User: What is this design aimed at, and how does it sit?

Target, pyridoxamine 5'-phosphate oxidase from Pseudomonadota: MKDSAHQLPLLSGSAFSVSQAEDYLRDSVIPLRLACNDRGGFPLVAAHWYYYDQGYLWCVLHGESRVAQRLAEDGRCAFEIAGDKPPYLGVRGQGDAALLEGQAGPLLEKLLDRYLGRRDTRLGQWLLGRKDQELVLRIQPRWVTTWDYRQRMAG

Starting minibinder: QEELSQEKLEKVVEFVKDAGENPKYQSIFEDYAKSPEEKAEFVFLVVEEAAGDAFKPEKKYLKEKMKEFFENGGTNLADLVKYLKQ

Predicted structure:
Amino acid sequence: MKDSAHQLPLLSGSAFSVSQAEDYLRDSVIPLRLACNDRGGFPLVAAHWYYYDQGYLWCVLHGESRVAQRLAEDGRCAFEIAGDKPPYLGVRGQGDAALLEGQAGPLLEKLLDRYLGRRDTRLGQWLLGRKDQELVLRIQPRWVTTWDYRQRMAG
Amino acid sequence: QEELSQEKLEKVVEFVKDAGENPKYQSIFEDYAKSPEEKAEFVFLVVEEAAGDAFKPEKKYLKEKMKEFFENGGTNLADLVKYLKQ
């Protein structure tokens, strides 16, 4: 019996249903754009591979990256997963990031399968050989919304 | 020292440019490859993944050119493209 599944906190009026939003997040290979709070009140934005599982967005970050350092001090973040070409559709929201030690290897394997199609390539193995320098980033969405202009743009 | 044919150089330049403009690879490059050697290896692995076996004979030359670029203070893939075209 599952007791810990988090539901995607989809705002009312969103273009997708919860099921459609979850399917998009599971099926999309578009990197997540993550925004976090940086020095001087400016945002820092970077792209990351992500894995969606039961209400959480999961990434792997190098522990010494600027994004990891900022999120360790302030876990508040925003995110967007959307393509840069028509038709325009996507998912965005705000959430709380946590940096977790351990388990970066298994997550990186999932990300390699997802974004590269396999993990046994030379690139995949090079990345896996570096997993001990990495942290798991867990994003718990506070809210999510979606848009879908496919019908407007097709019509 | 081995040199690339003009045709293969143009393909390498195209792939490096595409990788530099593609968010799929950009954050990995920035997060995982810190030393010039690591940066050159990562870029080469991405090019090899995209180009396949057609590219293997020029591996040593390309990695050394890319390493030179990063050792001399190069920081981004767009400038690497310009460097490779020299």
């Amino acid at each position: 019996m599952k007791d810990s599944a988090h539901q995607l906190p989809l705002l009312s009026g969103s273009a997708f249903s919860v099921s459609q939003a979850e399917d998009y997040l599971r099926d999309s290979v578009i990197p997540l754009r993550l925004a976090c709070n940086d020095r001087g009140g400016f945002p820092l934005v970077a792209a990351h591979w992500y894995y969606y599982d039961q209400g959480y967005l999961w990434c792997v970050l190098h522990g010494e990256s600027r994004v990891a350092q900022r999120l360790a001090e302030d876990g508040r973040c925003a995110f967007e997963i959307a393509g840069d070409k028509p038709p325009y559709l996507g998912v965005r929201g705000q959430g709380d990031a946590a940096l977790l030690e351990g388990q970066a290897g298994p997550l990186l394997e999932k990300l390699l399968d997802r974004y590269l199609g396999r993990r046994d390539t030379r690139l995949g193995q090079w990345l896996l050989g570096r997993k001990d320098q990495e942290l798991v980033l867990r994003i718990q969405p506070r809210w999510v919304t979606t848009w879908d202009y496919r019908q407007r743009m097709a019509g | 020292q081995e040199e690339l044919s003009q045709e293969k150089l143009e393909k390498v330049v195209e792939f490096v440019k595409d990788a530099g403009e593609n968010p799929k690879y950009q954050s990995i490059f920035e997060d995982y490859a810190k030393s010039p050697e690591e940066k050159a290896e990562f870029v080469f692995l991405v090019v090899e993944e995209a180009a396949g076996d057609a590219f293997k004979p020029e591996k040593k030359y390309l990695k050394e050119k890319m390493k030179e670029f990063f050792e001399n203070g190069g920081t981004n893939l767009a400038d690497l493209v310009k460097y490779l075209k020299q």

Model: It binds mainly through two helices in the model. From helix 2, Ser27 hydrogen-bonds to the backbone of the target's Ala47, while Ile28 and Tyr32 rest on target tryptophans. From helix 3, Phe42 and Leu45 cover the target's Leu123 and Trp126, flanked by salt bridges from Glu38 to target Arg130 and Glu48 to target Arg122. All structures and mutation effects here are computed, not measured.

User: What do the binder mutations Lys24→Arg and Leu45→Gln do together?

Model: The design ranks lower. Lys24 lay against the target's Trp49 and Tyr115, and Leu45 against its Arg122, Leu123 and Trp126. The new pose is too uncertain to show which change matters.

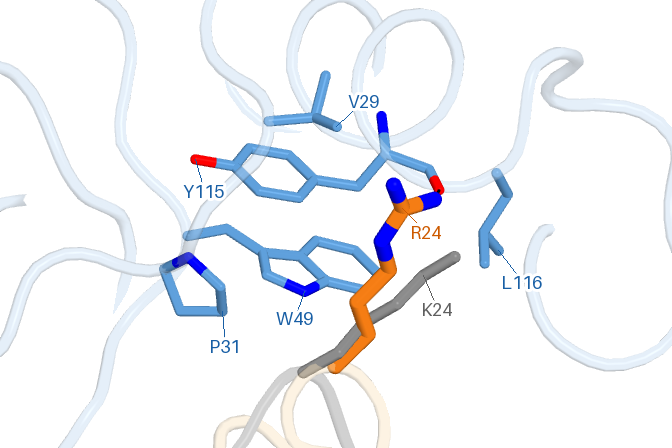
Lys24→Arg near target Trp49 and Tyr115, with the old side chain gray, the new one orange and target residues blue. Throughout, dashed lines are the polar contacts of just the one model drawn; a bond that most other predictions lack is treated as absent in the text.

User: And Leu45→Asp?

Model: Computed binding goes down sharply. No reliable pose emerges, but putting a short, charged group against the target's greasy Leu123 and Trp126 is probably costly.

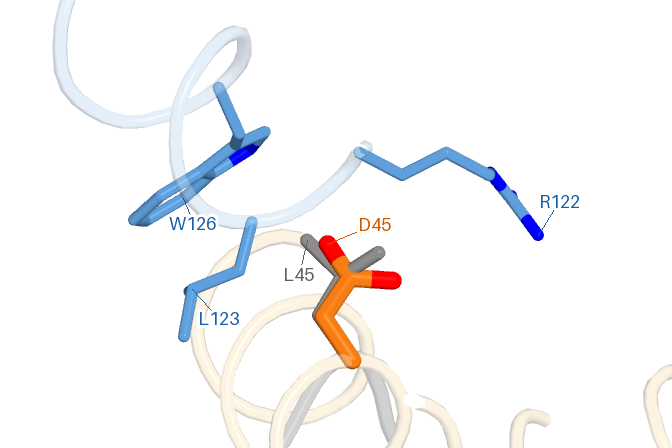
Leu45→Asp laid onto the earlier pose, with target Arg122, Leu123 and Trp126.

User: What about Leu45→Gln alone?

Model: It is a large predicted loss, again without a trustworthy pose. Glutamine is neutral, so the trouble seems to be polarity on this patch, not just charge.

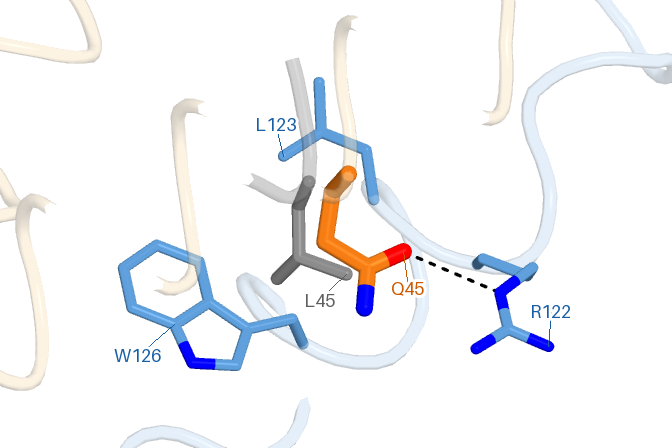
Leu45→Gln beside target Arg122, Leu123 and Trp126.

User: How do Asp31→Asn and Glu41→Asp fare?

Model: The design ranks about level, and the baseline stays. Asn31 hydrogen-bonds to the target's His48, which aspartate only grazed, while the shorter Asp41 draws back from target Trp126. The changes may offset each other.

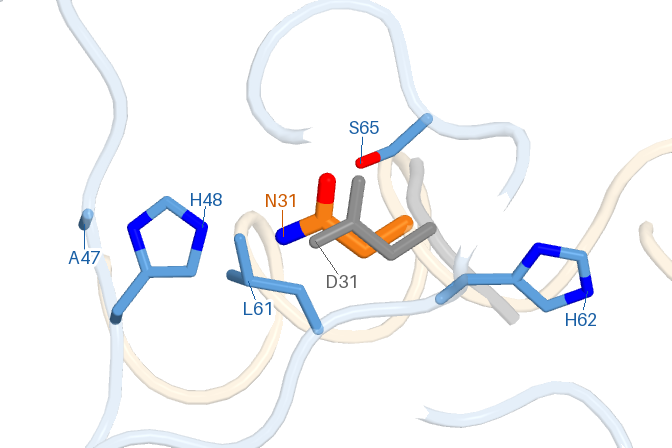
Asp31→Asn near target His48, Leu61, His62 and Ser65.

User: Tyr25→Pro?

Model: The modelled interface deteriorates badly, leaving no dependable pose. Tyr25 only brushed the target's Leu116, so the likelier cause is proline, which lacks a backbone NH, distorting helix 2.

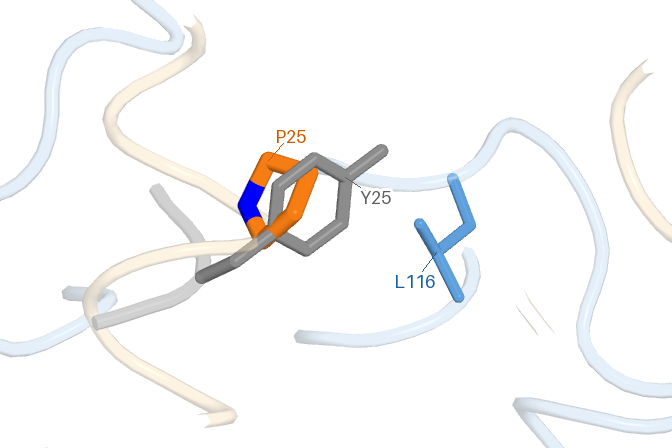
Tyr25→Pro beside target Leu116.

User: And Glu38→Pro?

Model: That is expected to hurt. Proline cannot keep the salt bridge to the target's Arg130 and may disturb helix 3, though the pose is too doubtful to tell.

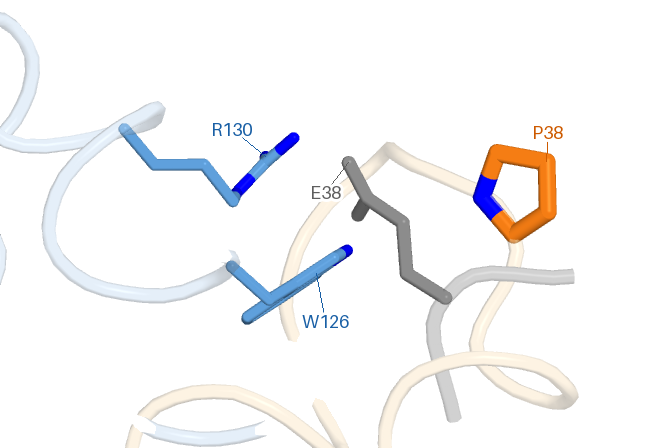
Glu38→Pro near target Trp126 and Arg130.

User: What does Pro23→Leu do?

Model: Computed binding goes up substantially, making this the baseline. Proline rested on the target's Arg33, whereas leucine reaches its Pro31 and Ala47, nonpolar partners that plausibly suit it. The binder's Asp31 also gains a hydrogen bond to the backbone of target His62.

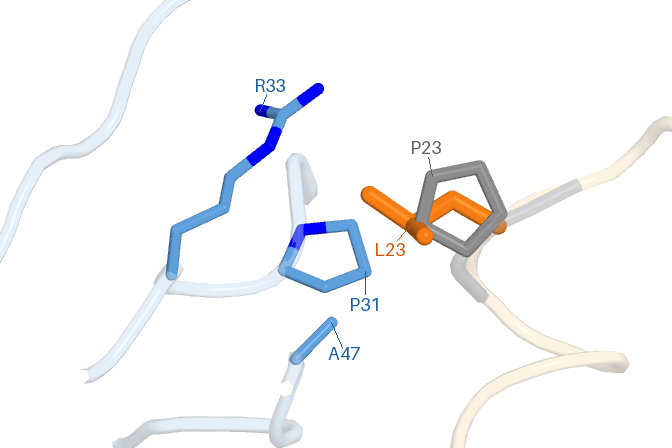
Pro23→Leu with target Pro31, Arg33 and Ala47.

User: Then Lys24→Ala?

Model: The modelled interface improves, and the baseline now carries Leu23 and Ala24. Lysine's hydrogen bonds to the target's Trp49 and Tyr115 give way to alanine nestling against target Pro31 and Trp49. A small side chain may let the helix settle, since Ser27 regains the bond to target Ala47 that it had lost in the previous design.

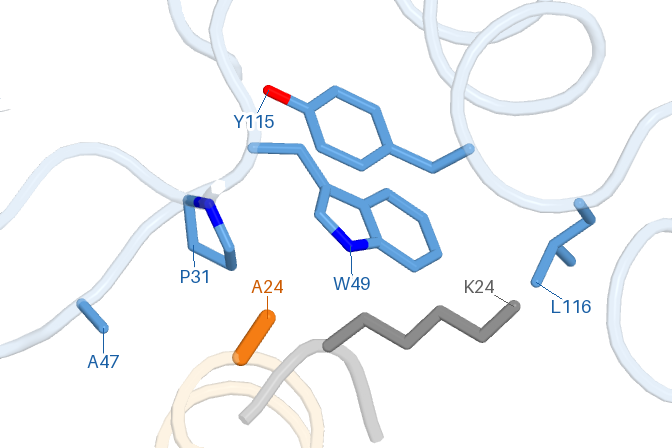
Lys24→Ala among target Pro31, Trp49 and Tyr115.

User: What about Phe15→Tyr with Asp53→Gly?

Model: The pair gives a predicted loss. Position 15 makes no lasting target contact either way, while glycine gives up Asp53's salt bridge to target Arg122. Either mutation could also unsettle the binder's fold.

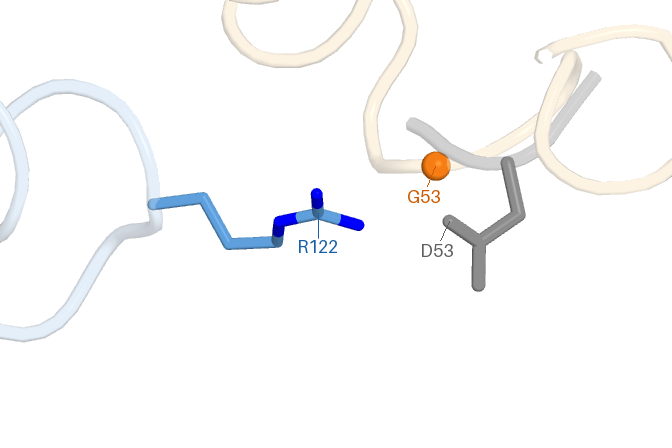
Asp53→Gly near target Arg122.

User: Glu38→Lys?

Model: It ranks far lower. In this baseline Glu38 only skims the target's Arg130, and lysine finds no stable partner. Placing a positive charge near that arginine is a plausible cause.

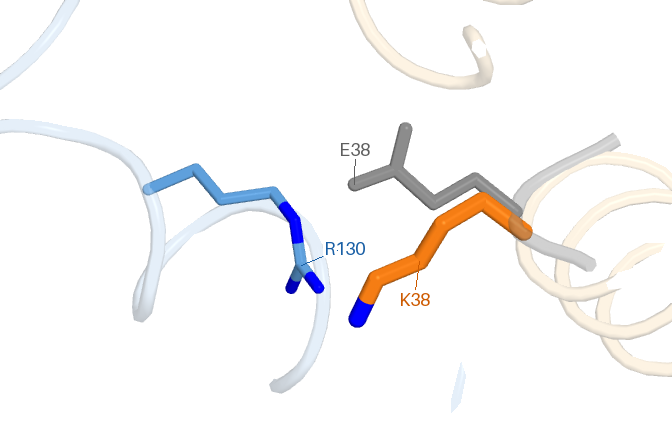
Glu38→Lys near target Arg130.

User: How about Leu23→Pro with Tyr32→Gln?

Model: Computed binding is essentially unchanged, so the baseline holds. Pro23 touches the target's Pro31 instead of Ala47. Gln32 loses tyrosine's contacts with target His62, Trp126 and Glu134, but meets Leu127 and forms a backbone hydrogen bond to Arg130. Given leucine's earlier gain, its effect may depend on its neighbours or be offset here.

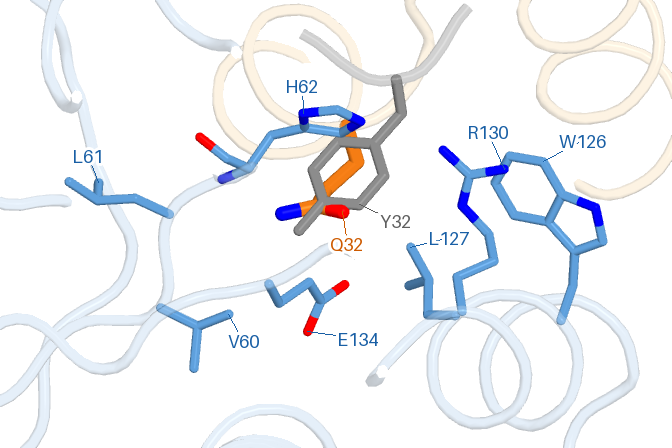
Tyr32→Gln among target His62, Trp126, Leu127, Arg130 and Glu134.

User: And Leu23→Glu with Ser27→Pro?

Model: Together they are expected to hurt. Glu23 trades contact with the target's Ala47 for a salt bridge to its Arg33, but approaches the like-charged target Asp84. Pro27 adds packing yet loses serine's hydrogen bond and may strain the helix. Their effects cannot be separated.

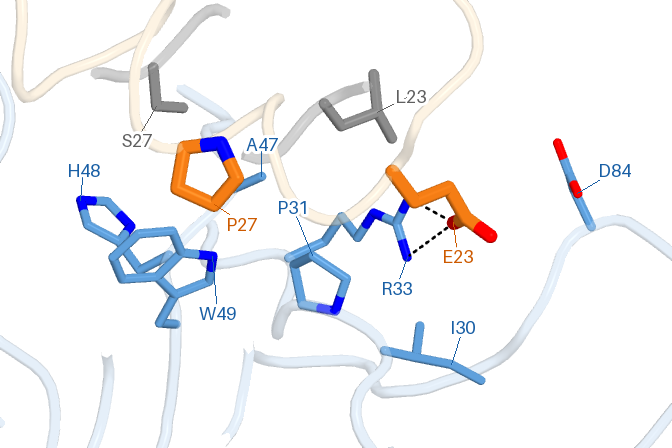
Leu23→Glu and Ser27→Pro near target Pro31, Arg33, Ala47 and Asp84.

User: What happens with Ala33→Leu?

Model: A large predicted loss follows. This loop position had no steady target contact, and leucine now touches target Trp126. However, the binder's Ser27 loses its hydrogen bond and Asp31 leaves target Ser65, so the bulk may displace helix 2.

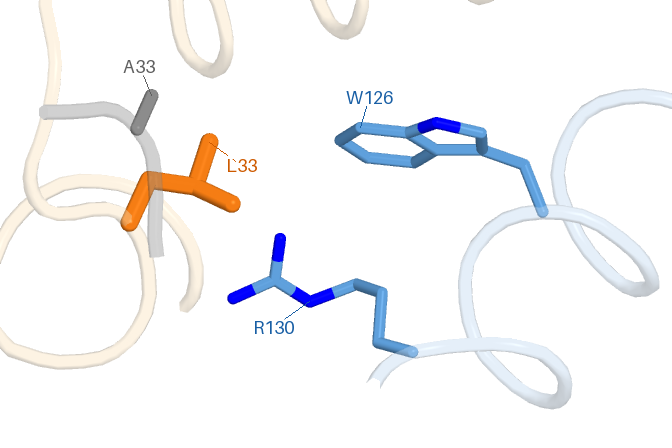
Ala33→Leu near target Trp126 and Arg130.

User: Tyr32→Arg with Glu49→Tyr?

Model: The design ranks higher, and both mutations join the baseline. Arg32 still lies against the target's His62 and Trp126, and replaces tyrosine's hydrogen bond to target Glu134 with a salt bridge. Tyr49 keeps glutamate's packing on target Leu116, Thr121 and Leu123, but hydrogen-bonds to the Leu116 backbone instead of Thr121. A ring may suit that largely nonpolar spot, though either mutation could be responsible.

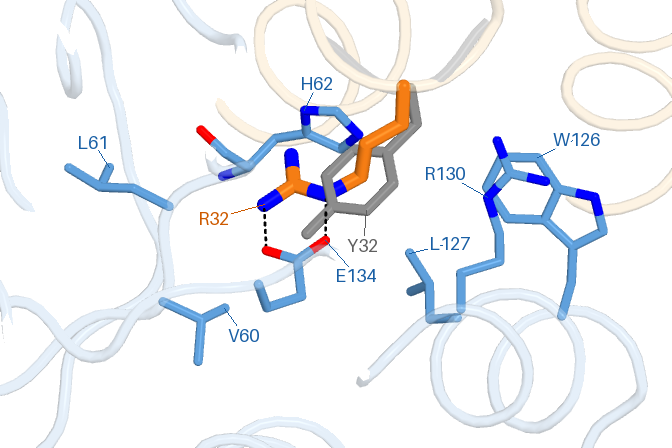
Tyr32→Arg among target His62, Trp126 and Glu134.

User: What does Arg32→Gln do from there?

Model: Computed binding goes down steeply. Glutamine holds neither the salt bridge to target Glu134 nor the packing on His62 and Trp126. It was tolerated alongside Pro23, where it found other contacts, so its cost seems to depend on the surrounding sequence.

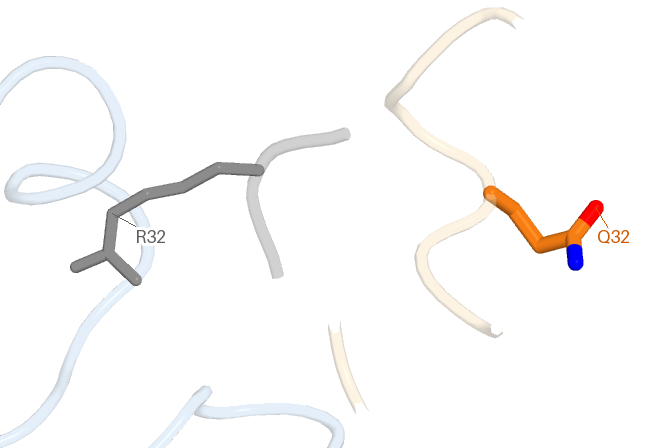
Arg32→Gln with the old binder laid onto the new pose, and no target residue near enough to draw.

User: Asp31→Ser?

Model: The modelled interface deteriorates. Aspartate rested on the target's Ser65, while serine hardly reaches it or His62. Since asparagine was tolerated in an earlier pair, length may matter more than charge.

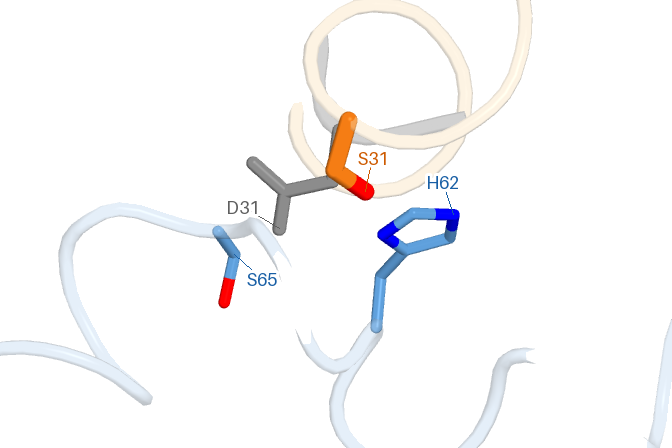
Asp31→Ser near target His62 and Ser65.

User: And Ser27→Ala?

Model: It is expected to hurt considerably. Alanine sits against the target's Pro31 and Ala47 but has no hydroxyl for the Ala47 backbone, and the binder's Ala24 loses its packing. That bond probably helps position helix 2, although the Pro23, Gln32 design held level without it.

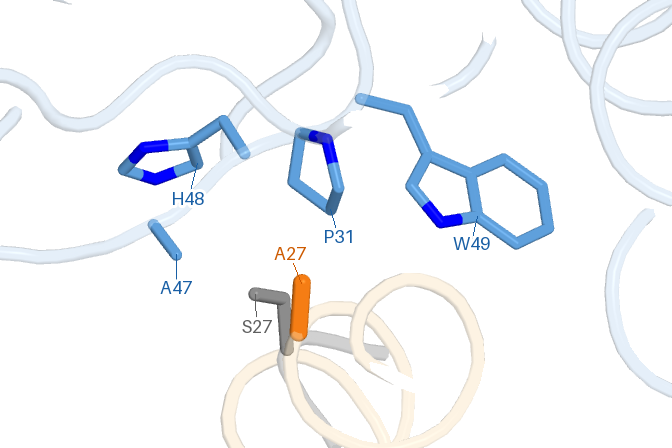
Ser27→Ala with the old binder laid onto the new pose, near target Pro31, Ala47 and Trp49.

User: What about Leu45→Asn?

Model: The design ranks much lower and has no credible pose. Like aspartate and glutamine, asparagine is presumably too polar to replace leucine against the target's Arg122, Leu123 and Trp126.

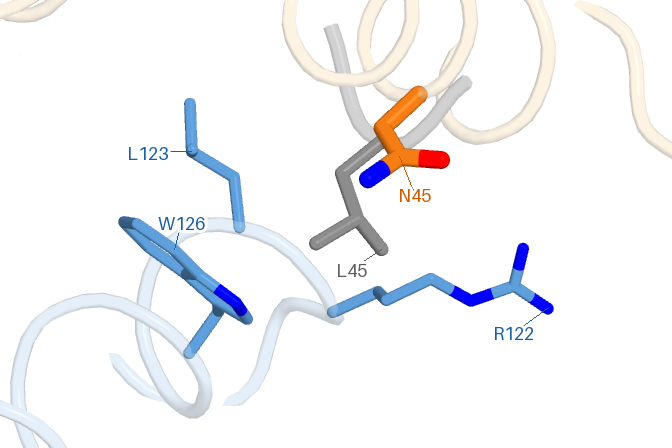
Leu45→Asn beside target Arg122, Leu123 and Trp126.

User: Which design comes out best, and what does this target want?

Model: The best carries Pro23→Leu, Lys24→Ala, Tyr32→Arg and Glu49→Tyr. It ranks far higher than the start, with a confidently predicted interface.

Final sequence: QEELSQEKLEKVVEFVKDAGENLAYQSIFEDRAKSPEEKAEFVFLVVEYAAGDAFKPEKKYLKEKMKEFFENGGTNLADLVKYLKQ

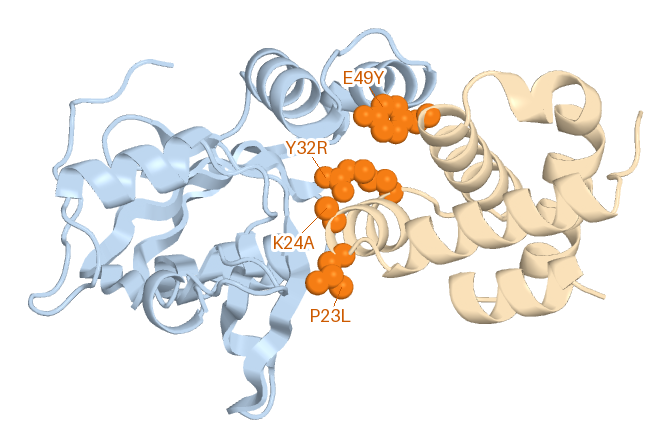
The final complex, target pale blue and binder pale orange, with side chains that differ from the start as orange spheres.

On helix 3, the predictions favor nonpolar cover for the target's Leu123 and Trp126, supplied by Phe42 and especially Leu45, with Tyr49 alongside. At the edges, Glu38 and Glu48 answer the target's Arg130 and Arg122.

On helix 2, they favor a small Ala24 and a nonpolar Ile28 against target Trp49, a Ser27 hydroxyl for the target's Ala47 backbone, Asp31 reaching target Ser65, and Arg32 pairing with target Glu134. Leu23 brings a large predicted gain when introduced, though it is not a main contact in the final model.

They disfavor polar side chains at binder position 45, lysine at 38, bulk at 33, trimming Ser27 or Asp31, and proline at helical positions 25 and 38.